Substitutions in a nanobody against a Hyphomonadaceae endonuclease

The nanobody in this study covers a mostly helical surface on an endonuclease from Hyphomonadaceae. Two helices and the loop between them present tryptophan, leucine, isoleucine and proline side chains, forming a hydrophobic patch bordered by charged and polar residues. All structures here are computed, and every effect on binding is a prediction drawn from them, not a measurement.

Target sequence: MSQGLFLGPSSKSRHVTPRRIKLNSGNHTQGNRILAKYDFIACYILANRKNGTLYTGVTSDLFQRMEQHKLRKGSMFAAKYGCDRLVWFARFPEMAPALQRESTIKGWPRRWKINLIEEHNPDWNDLSAQLSEYGW

Starting nanobody: QVQLQESGGGLVQAGGSLRLSCAASGTNGPFNIMGWYRQAPGKERELVAGIDSSGSADYADSVKSRFTISRDNAKNTVYLQMNSLKPEDTAVYYCAAVSFTGGISEYWGQGTQVTVSS

Predicted starting complex, target first:
């Protein structure tokens, strides 16, 4: 579980501005995958290569979303720059905190995004092959 | 538990200076990033400045050259020197600290008001 714990006991005000941003994530499905007991809600970062172009996204089902990205159908930006390598992700129990995390990371300088990726993925490996370990 | 305490806010005339401080307590953690956000009435919270553990700083374009962020690792404290203040810098300024351990953990201060009068 890459990020099952969103722990951050803060002082008297853990100020997370509650901004609900409508997400175009209509690919949340529980069809024949009923044996997977819950969605794979995640905030994630894609790259086209090590130290390359970065794309930050959020989804209710990272398994399905990565399939779309590998087929160049995940987003116009990611498809245009060939961003289909999953270099970082964090899983959430609900969409609201995942959306907030995406918004925060999108506002970060590039250096901070690189530091985040390299904390646990210094070689920028494609983590998409490992996703099945979190779905069961 | 981690607590961030801001100080140094207040009322200042345009062209003046203020120095904000934010001290972290409650746990020893090297934070990967410490920084300042601000929120003016009716606007979204925006990143003002941040500094990573190596001492590299980043600034919003609107404050570049006027604001300087620095970090005292021994005191686990971050500072924001704000020079040549303008009325549009009026906002509540929030200290933030980010740790990448176990994903991302974010910690926020309560905010300190900065008011720049013309």
């Amino acid at each position: 579980m890459s990020q099952g714990l969103f722990l951050g006991p803060s002082s008297k005000s853990r100020h997370v501005t509650p901004r609900r941003i409508k997400l175009n994530s209509g690919n949340h499905t529980q069809g024949n995958r009923i044996l997977a007991k819950y969605d794979f809600i995640a905030c994630y970062i894609l790259a086209n290569r090590k130290n390359g172009t970065l794309y930050t996204g959020v989804t209710s089902d990272l398994f399905q979303r990565m399939e779309q990205h590998k087929l160049r159908k995940g987003s116009m930006f990611a498809a245009k720059y060939g961003c289909d390598r999953l270099v970082w992700f964090a899983r959430f129990p609900e969409m609201a905190p995942a959306l907030q995390r995406e918004s925060t990371i999108k506002g970060w300088p590039r250096r901070w995004k690189i530091n985040l990726i390299e904390e646990h993925n210094p070689d920028w490996n494609d983590l998409s092959a490992q996703l099945s370990e979190y779905g069961w | 538990q981690v607590q961030l305490q801001e100080s140094g806010g207040g009322l200042v005339q345009a062209g003046g200076s203020l120095r904000l401080s934010c001290a972290a307590s409650g746990t020893n953690g090297p934070f990967n990033i410490m920084g300042w956000y601000r929120q003016a009435p009716g606007k979204e919270r925006e990143l003002v400045a941040g500094i990573d553990s190596s001492g590299s700083a980043d600034y919003a374009d609107s404050v570049k050259s006027r604001f300087t962020i620095s970090r005292d690792n021994a005191k686990n404290t971050v500072y924001l020197q704000m020079n040549s203040l303008k009325p549009e810098d009026t906002a509540v300024y929030y200290c933030a600290a980010v740790s990448f351990t176990g994903g991302i953990s974010e910690y926020w201060g309560q905010g300190t008001q900065v008011t720049v009068s013309s």

Residues are numbered sequentially along each chain, without an antibody numbering scheme. At the start, binder Val98, Phe100 and Ile104, in the third binding loop (CDR3), cover the area around target Trp108 and Leu116, while binder Ile33 and Leu47 rest against target Trp112. Salt bridges join binder Asp58 to target Arg111 and binder Glu106 to target Arg101. Each step modifies the working design, the best one so far, and is judged against it.

Step 1. As a result of changing Ile104 to Leu, the nanobody gains predicted affinity. Leucine keeps this CDR3 position's contacts with target Trp88, Arg101, Ile105 and Leu116, including the backbone hydrogen bond to the arginine, and also reaches target Trp108 as the pose shifts. The two side chains are the same size, so branching farther from the backbone probably suits this hydrophobic patch better. The variant becomes the working design.

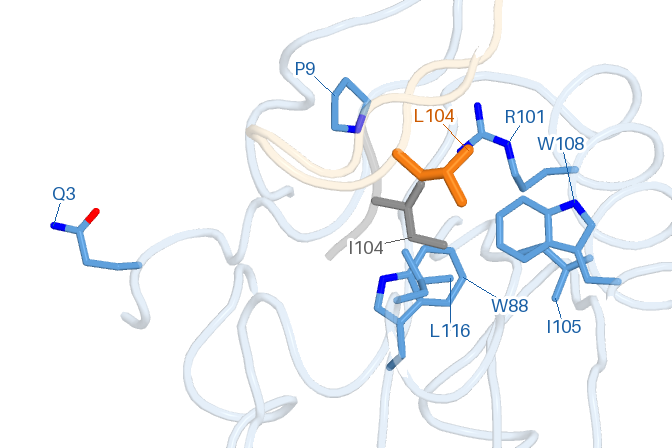
Ile104 to Leu, with the old side chain in gray, the new one in orange, and target residues including Trp88, Arg101, Trp108 and Leu116 in blue. Throughout, dashed lines are the polar contacts of just the one model drawn; the discussion ignores those that don't recur across predictions.

Step 2. The computed verdict on Asn32 to His with Ser105 to Trp is greatly reduced binding. Binder Asn32, in CDR1, only grazes target Glu119, and Ser105, in CDR3, has no consistent partner. The variant cannot be placed reliably on the target, a result these sparse contacts do not explain. Both substitutions are dropped.

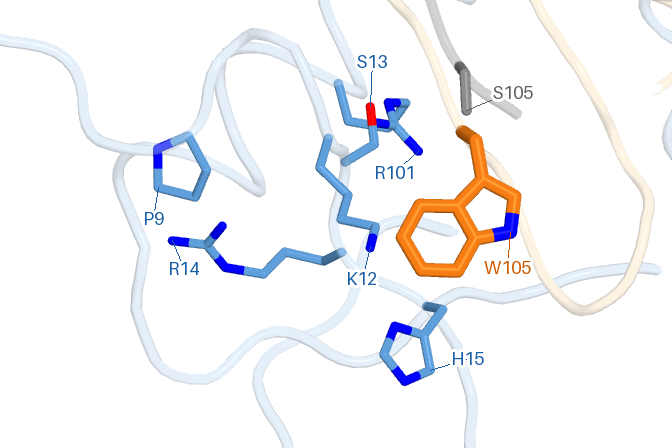
Ser105 to Trp, with target Lys12, Arg14, His15 and Arg101.

Step 3. Engagement of the target by the Phe100 to Leu variant is predicted to wane sharply. In the working design, this CDR3 ring lies against target Trp108, Asn115, Leu116 and Glu119; with leucine, no dependable bound arrangement emerges. Leucine is hydrophobic too, so the ring's size and flat face are probably what matter. Phe100 stays.

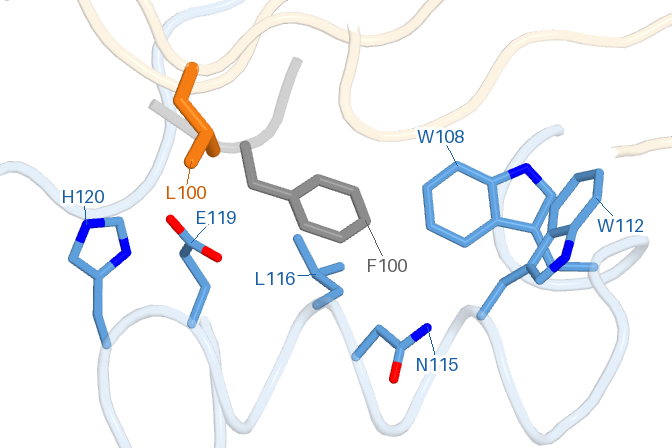
Phe100 to Leu, overlaid on the earlier pose, with target Trp108, Asn115, Leu116 and Glu119.

Step 4. For Gly50 to Phe, Ile51 to Phe, Asp58 to Ser and Tyr107 to Arg, the model expects binding to fall steeply. In CDR2, Gly50 and Ile51 brush target Trp112, while Asp58 hydrogen bonds to it, touches target Pro109 and pairs with target Arg111. The variant docks differently, with Phe50 on target Pro93 and Ser58 skimming target Phe92 and Pro97. Binder Phe51 makes no stable contact, nor does position 107 in either form. Added bulk and lost polar bonds may together dislodge CDR2, and the set is discarded.

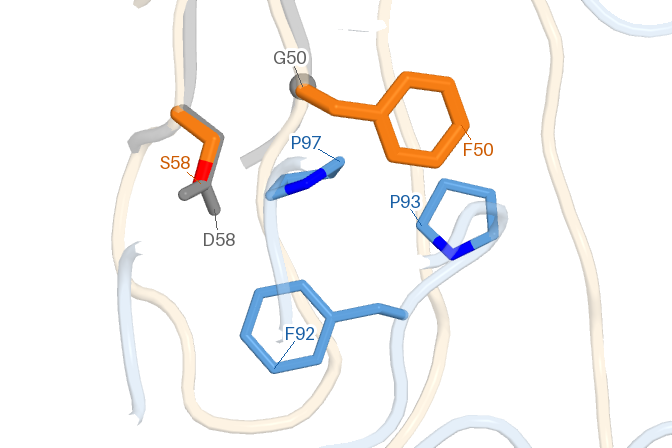
Asp58 to Ser and Gly50 to Phe, with the old binder overlaid on the new pose beside target Phe92, Pro93 and Pro97.

Step 5. As a result of Val98 to Ile and Gly103 to Pro, predicted affinity is neither appreciably gained nor lost. Either residue at binder position 98 lies against target Trp108. Binder position 103 trades faint contact with target Leu116 and His120 for faint contact with target His15, and neighboring Leu104 loses touch with target Ile105. CDR3 appears to tolerate the pair, but neither is carried forward.

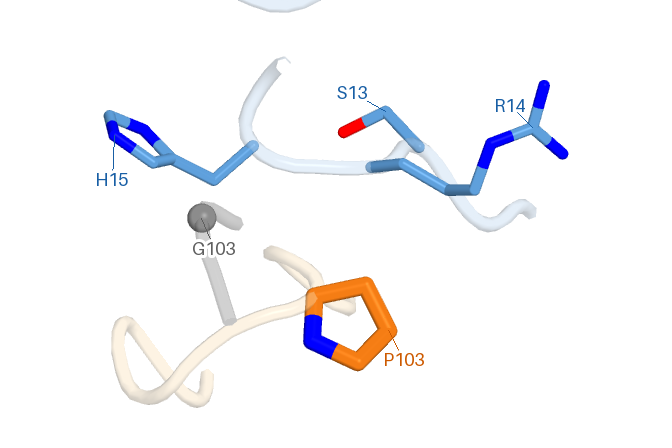
Gly103 to Pro, with the old binder overlaid on the new pose beside target Ser13, Arg14 and His15.

Step 6. The modeled verdict on Ser56 to Ala with Asp58 to Asn is essentially unchanged binding. Binder position 56 loses a backbone hydrogen bond with target Arg111. Asn58 still meets target Pro109 but gives up aspartate's salt bridge and hydrogen bond. As the pose shifts, binder Leu47 leaves target Pro109 and binder Leu104 leaves target Ile105. The contacts do not show why these losses cost so little, but the charge at position 58 seems dispensable here. The working design is retained.

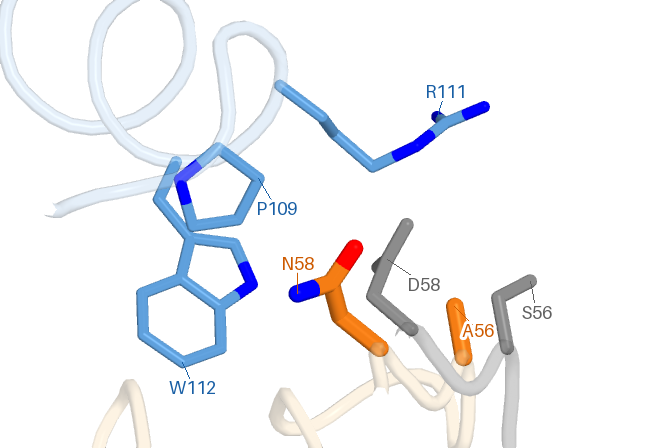
Asp58 to Asn and Ser56 to Ala, with target Pro109, Arg111 and Trp112.

Step 7. Engagement by the variant carrying Phe100 to Leu and Gly103 to Pro is expected to weaken greatly. No credible pose is found once the ring covering target Trp108 and Leu116 is gone. Since the proline is tolerated in step 5 and the leucine alone is damaging in step 3, the leucine is the likelier cause. Neither is kept.

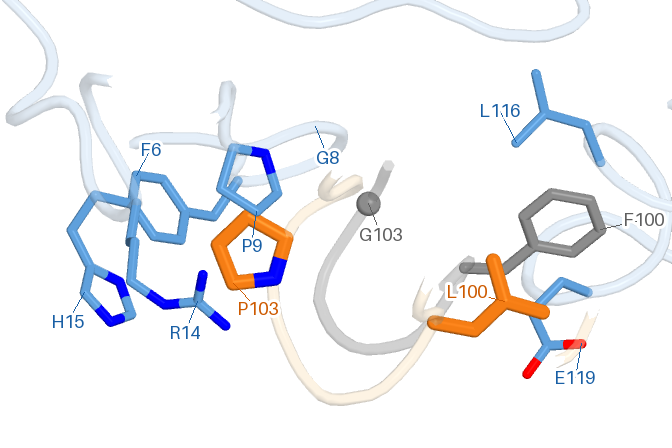
Phe100 to Leu and Gly103 to Pro, overlaid on the earlier pose, with target His15, Leu116 and Glu119.

Step 8. For Gly103 to Val, the model expects binding to fall. Valine loses glycine's light contact with target Leu116 and His120, the pose shifts, and binder Leu104 comes away from target Leu116. Glycine is apparently not essential, given step 5, but a side chain branched next to the backbone may bend the loop unfavorably for its neighbor. Gly103 remains.

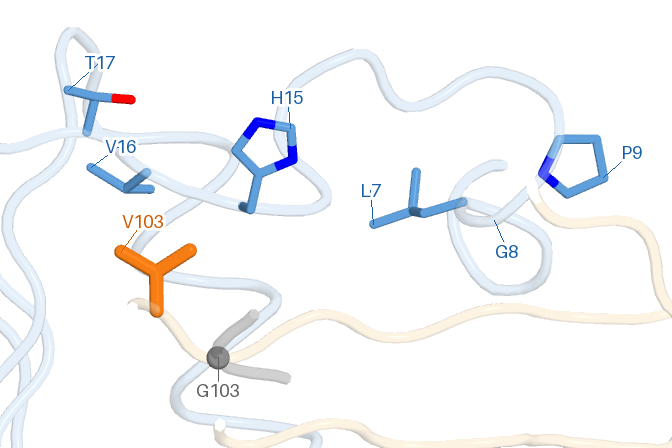
Gly103 to Val, with target Leu7, Pro9, His15 and Val16.

Step 9. As a result of Phe100 to Leu and Ser105 to Arg, much predicted affinity is lost. Binder Ser105 has no lasting contact to give up, whereas Phe100 spans target Trp108, Asn115, Leu116 and Glu119. The variant's placement is uncertain, so the arginine evidently does not make up for the missing ring. The pair is rejected.

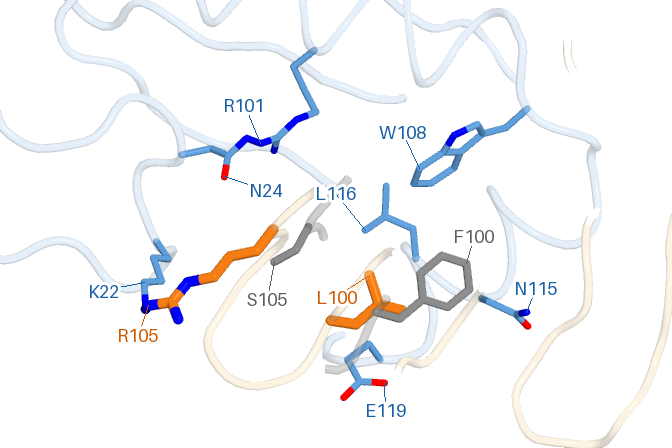
Phe100 to Leu and Ser105 to Arg, with target Arg101, Trp108, Leu116 and Glu119.

Step 10. The predicted verdict on Asp52 to Thr, Phe100 to Tyr, Gly102 to Tyr and Gly103 to Asn is severely reduced binding. The set removes a salt bridge from binder Asp52 to target Arg111, adds a hydroxyl to the Phe100 ring, and replaces two flexible CDR3 glycines near target His120. Any of these could explain why no reliable complex is found, and none is adopted.

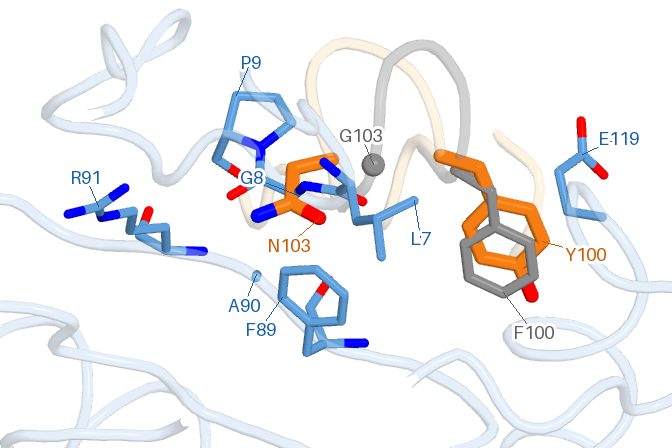
Phe100 to Tyr and Gly103 to Asn, overlaid on the earlier pose, with target Pro9, Phe89, Arg91 and Glu119.

Step 11. Engagement by the variant with Asp58 to Gly and Gly103 to Leu is predicted to drop sharply. Glycine removes the side chain that meets target Pro109, Arg111 and Trp112, while leucine adds bulk where the loop skims target Leu116 and His120. No trustworthy pose results. Either substitution may contribute, and both are set aside.

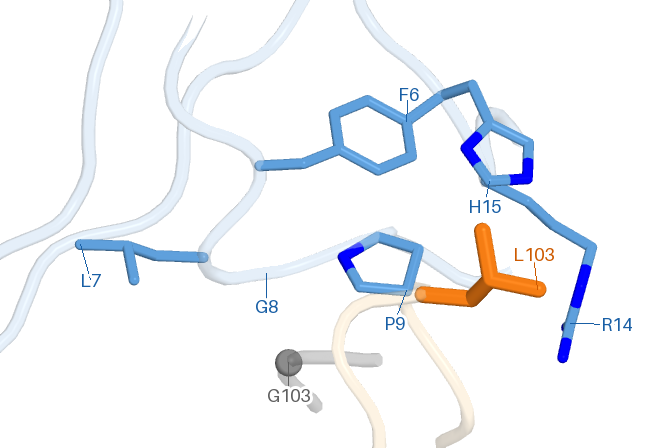
Gly103 to Leu, overlaid on the earlier pose, with target Phe6, Pro9, Arg14 and His15.

Step 12. For Ile33 to Phe, Ser53 to Thr, Phe100 to Leu and Gly103 to Pro, binding is expected to decline. In CDR1, Phe33 keeps contact with target Trp112 and adds target Asn115. Binder Leu100 holds target Asn115, Leu116 and Glu119 but misses Trp108, while binder Thr53 and Pro103 have no regular partners. In the shifted pose, binder Asp58 loses its hydrogen bond to target Trp112, and binder Leu104 loses both its bond to target Arg101 and its contact with target Ile105. The loss is milder than in the earlier Leu100 variants, though no single companion substitution can be credited. The working design stands.

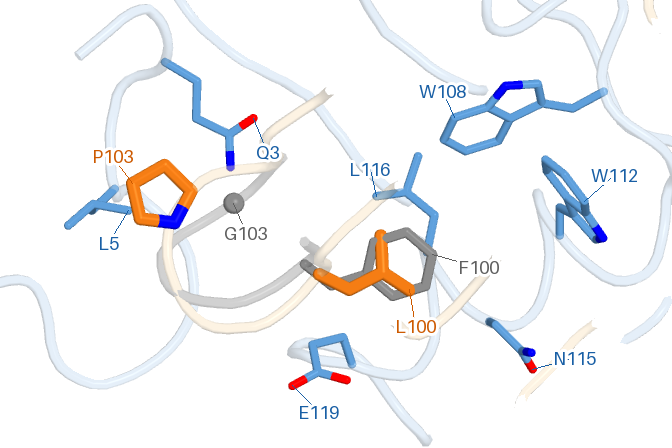
Phe100 to Leu and Gly103 to Pro, with target Trp108, Trp112, Asn115 and Leu116.

Step 13. As a result of Pro30 to Ser, Ser56 to Arg, Val98 to Ile and Thr101 to Arg, the nanobody gains modeled affinity. The pose shifts, with binder position 30 still lacking a stable contact and Ile98 resting on target Trp108 as valine does. The binder's new Arg101 just reaches target Glu119 and His120, where attraction to the glutamate may help. Binder Arg56 lies against target Arg111, replacing serine's backbone hydrogen bond; arginines can stack despite their like charges, which may make this tolerable. The contacts do not single out a cause, and all four substitutions enter the working design.

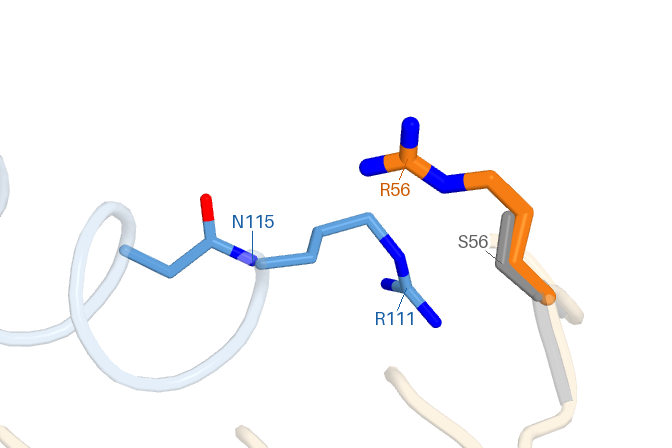
Ser56 to Arg, with the old binder overlaid on the new pose beside target Arg111 and Asn115.

Step 14. The computed verdict on Ile33 to Ser with Asp58 to Gly is far weaker binding. Binder Ile33 gives target Trp112 a hydrophobic neighbor, and binder Asp58 hydrogen bonds to that tryptophan while engaging target Pro109 and Arg111. Shrinking both probably leaves the ring poorly supported, and the variant finds no convincing position. Neither substitution is retained.

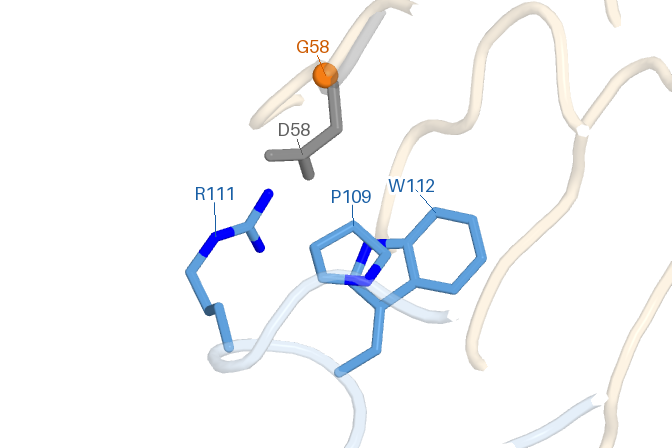
Asp58 to Gly, overlaid on the earlier pose, with target Pro109, Arg111 and Trp112.

Step 15. Engagement by the variant with Leu104 to Tyr and Tyr107 to His is predicted to intensify. Tyr104 keeps leucine's contacts with target Trp88, Arg101, Ile105, Trp108 and Leu116, though not the backbone hydrogen bond. As the pose shifts, binder Ile33 reaches target Trp108, framework Tyr37 hydrogen bonds to the backbone of target Thr104, and binder Glu106 bonds to target Gln100. Binder position 107 has no consistent contact before or after, so the new ring at 104 is the more plausible contributor, although it is not tested alone. Both substitutions are carried forward.

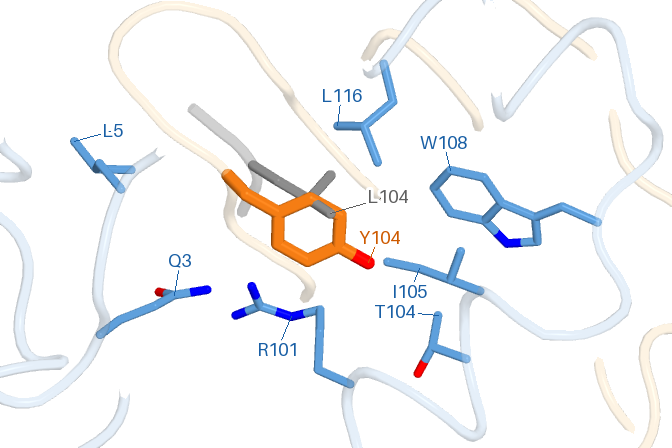
Leu104 to Tyr, with the old binder overlaid on the new pose beside target Arg101, Ile105, Trp108 and Leu116.

Step 16. For Gly50 to Ile, Arg56 to Glu, Gly102 to Leu and Glu106 to Asn, the model expects binding to fall heavily. Binder Glu106 pairs with target Arg101 and hydrogen bonds to target Gln100 and Thr104, a network that shorter, neutral asparagine is unlikely to preserve. The glycine replacements add bulk near target Trp112, Leu5 and His120. Although Glu56 could attract target Arg111, the combination yields no reliable pose and is discarded.

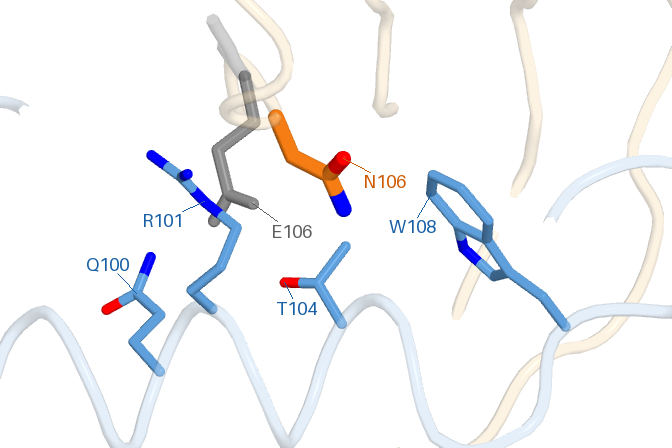
Glu106 to Asn, overlaid on the earlier pose, with target Gln100, Arg101, Thr104 and Trp108.

The best design overall comes from step 15. It carries Pro30 to Ser, Ser56 to Arg, Val98 to Ile, Thr101 to Arg, Ile104 to Tyr and Tyr107 to His. Its interface is modeled with confidence, and it is predicted to bind far better than the starting nanobody.

Final sequence: QVQLQESGGGLVQAGGSLRLSCAASGTNGSFNIMGWYRQAPGKERELVAGIDSSGRADYADSVKSRFTISRDNAKNTVYLQMNSLKPEDTAVYYCAAISFRGGYSEHWGQGTQVTVSS

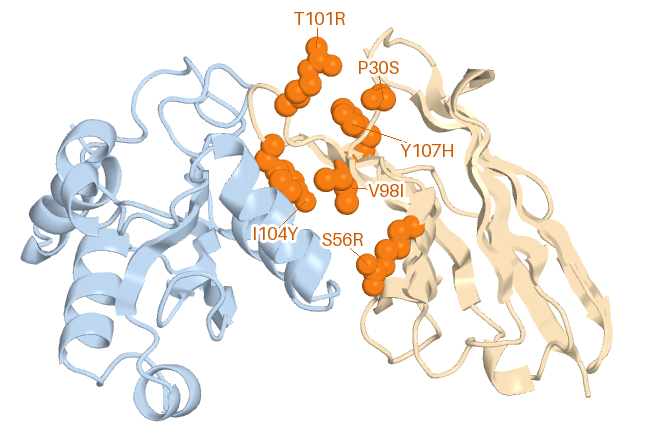
The whole final complex, with the target in pale blue, the binder in pale orange, and side chains that differ from the start as orange spheres.

Against this target, the predictions favor hydrophobic coverage of its Trp108, Trp112 and Leu116. On the binder, that means phenylalanine at 100, leucine or tyrosine at 104, valine or isoleucine at 98, and support from Ile33 and Leu47. Around this core, the favored design pairs binder Asp52 and Asp58 with target Arg111 and binder Glu106 with target Arg101, while binder Tyr37 hydrogen bonds to target Thr104 and Trp108. Asparagine appears tolerable at binder position 58, and position 56 seems permissive.

The predictions argue most directly against leucine at binder position 100 and valine at 103. Less certainly, because the evidence comes from combinations, they also disfavor shrinking binder residues 33 or 58 to very small side chains, neutralizing Asp52 or Glu106, and adding bulk at Gly50 or Gly102.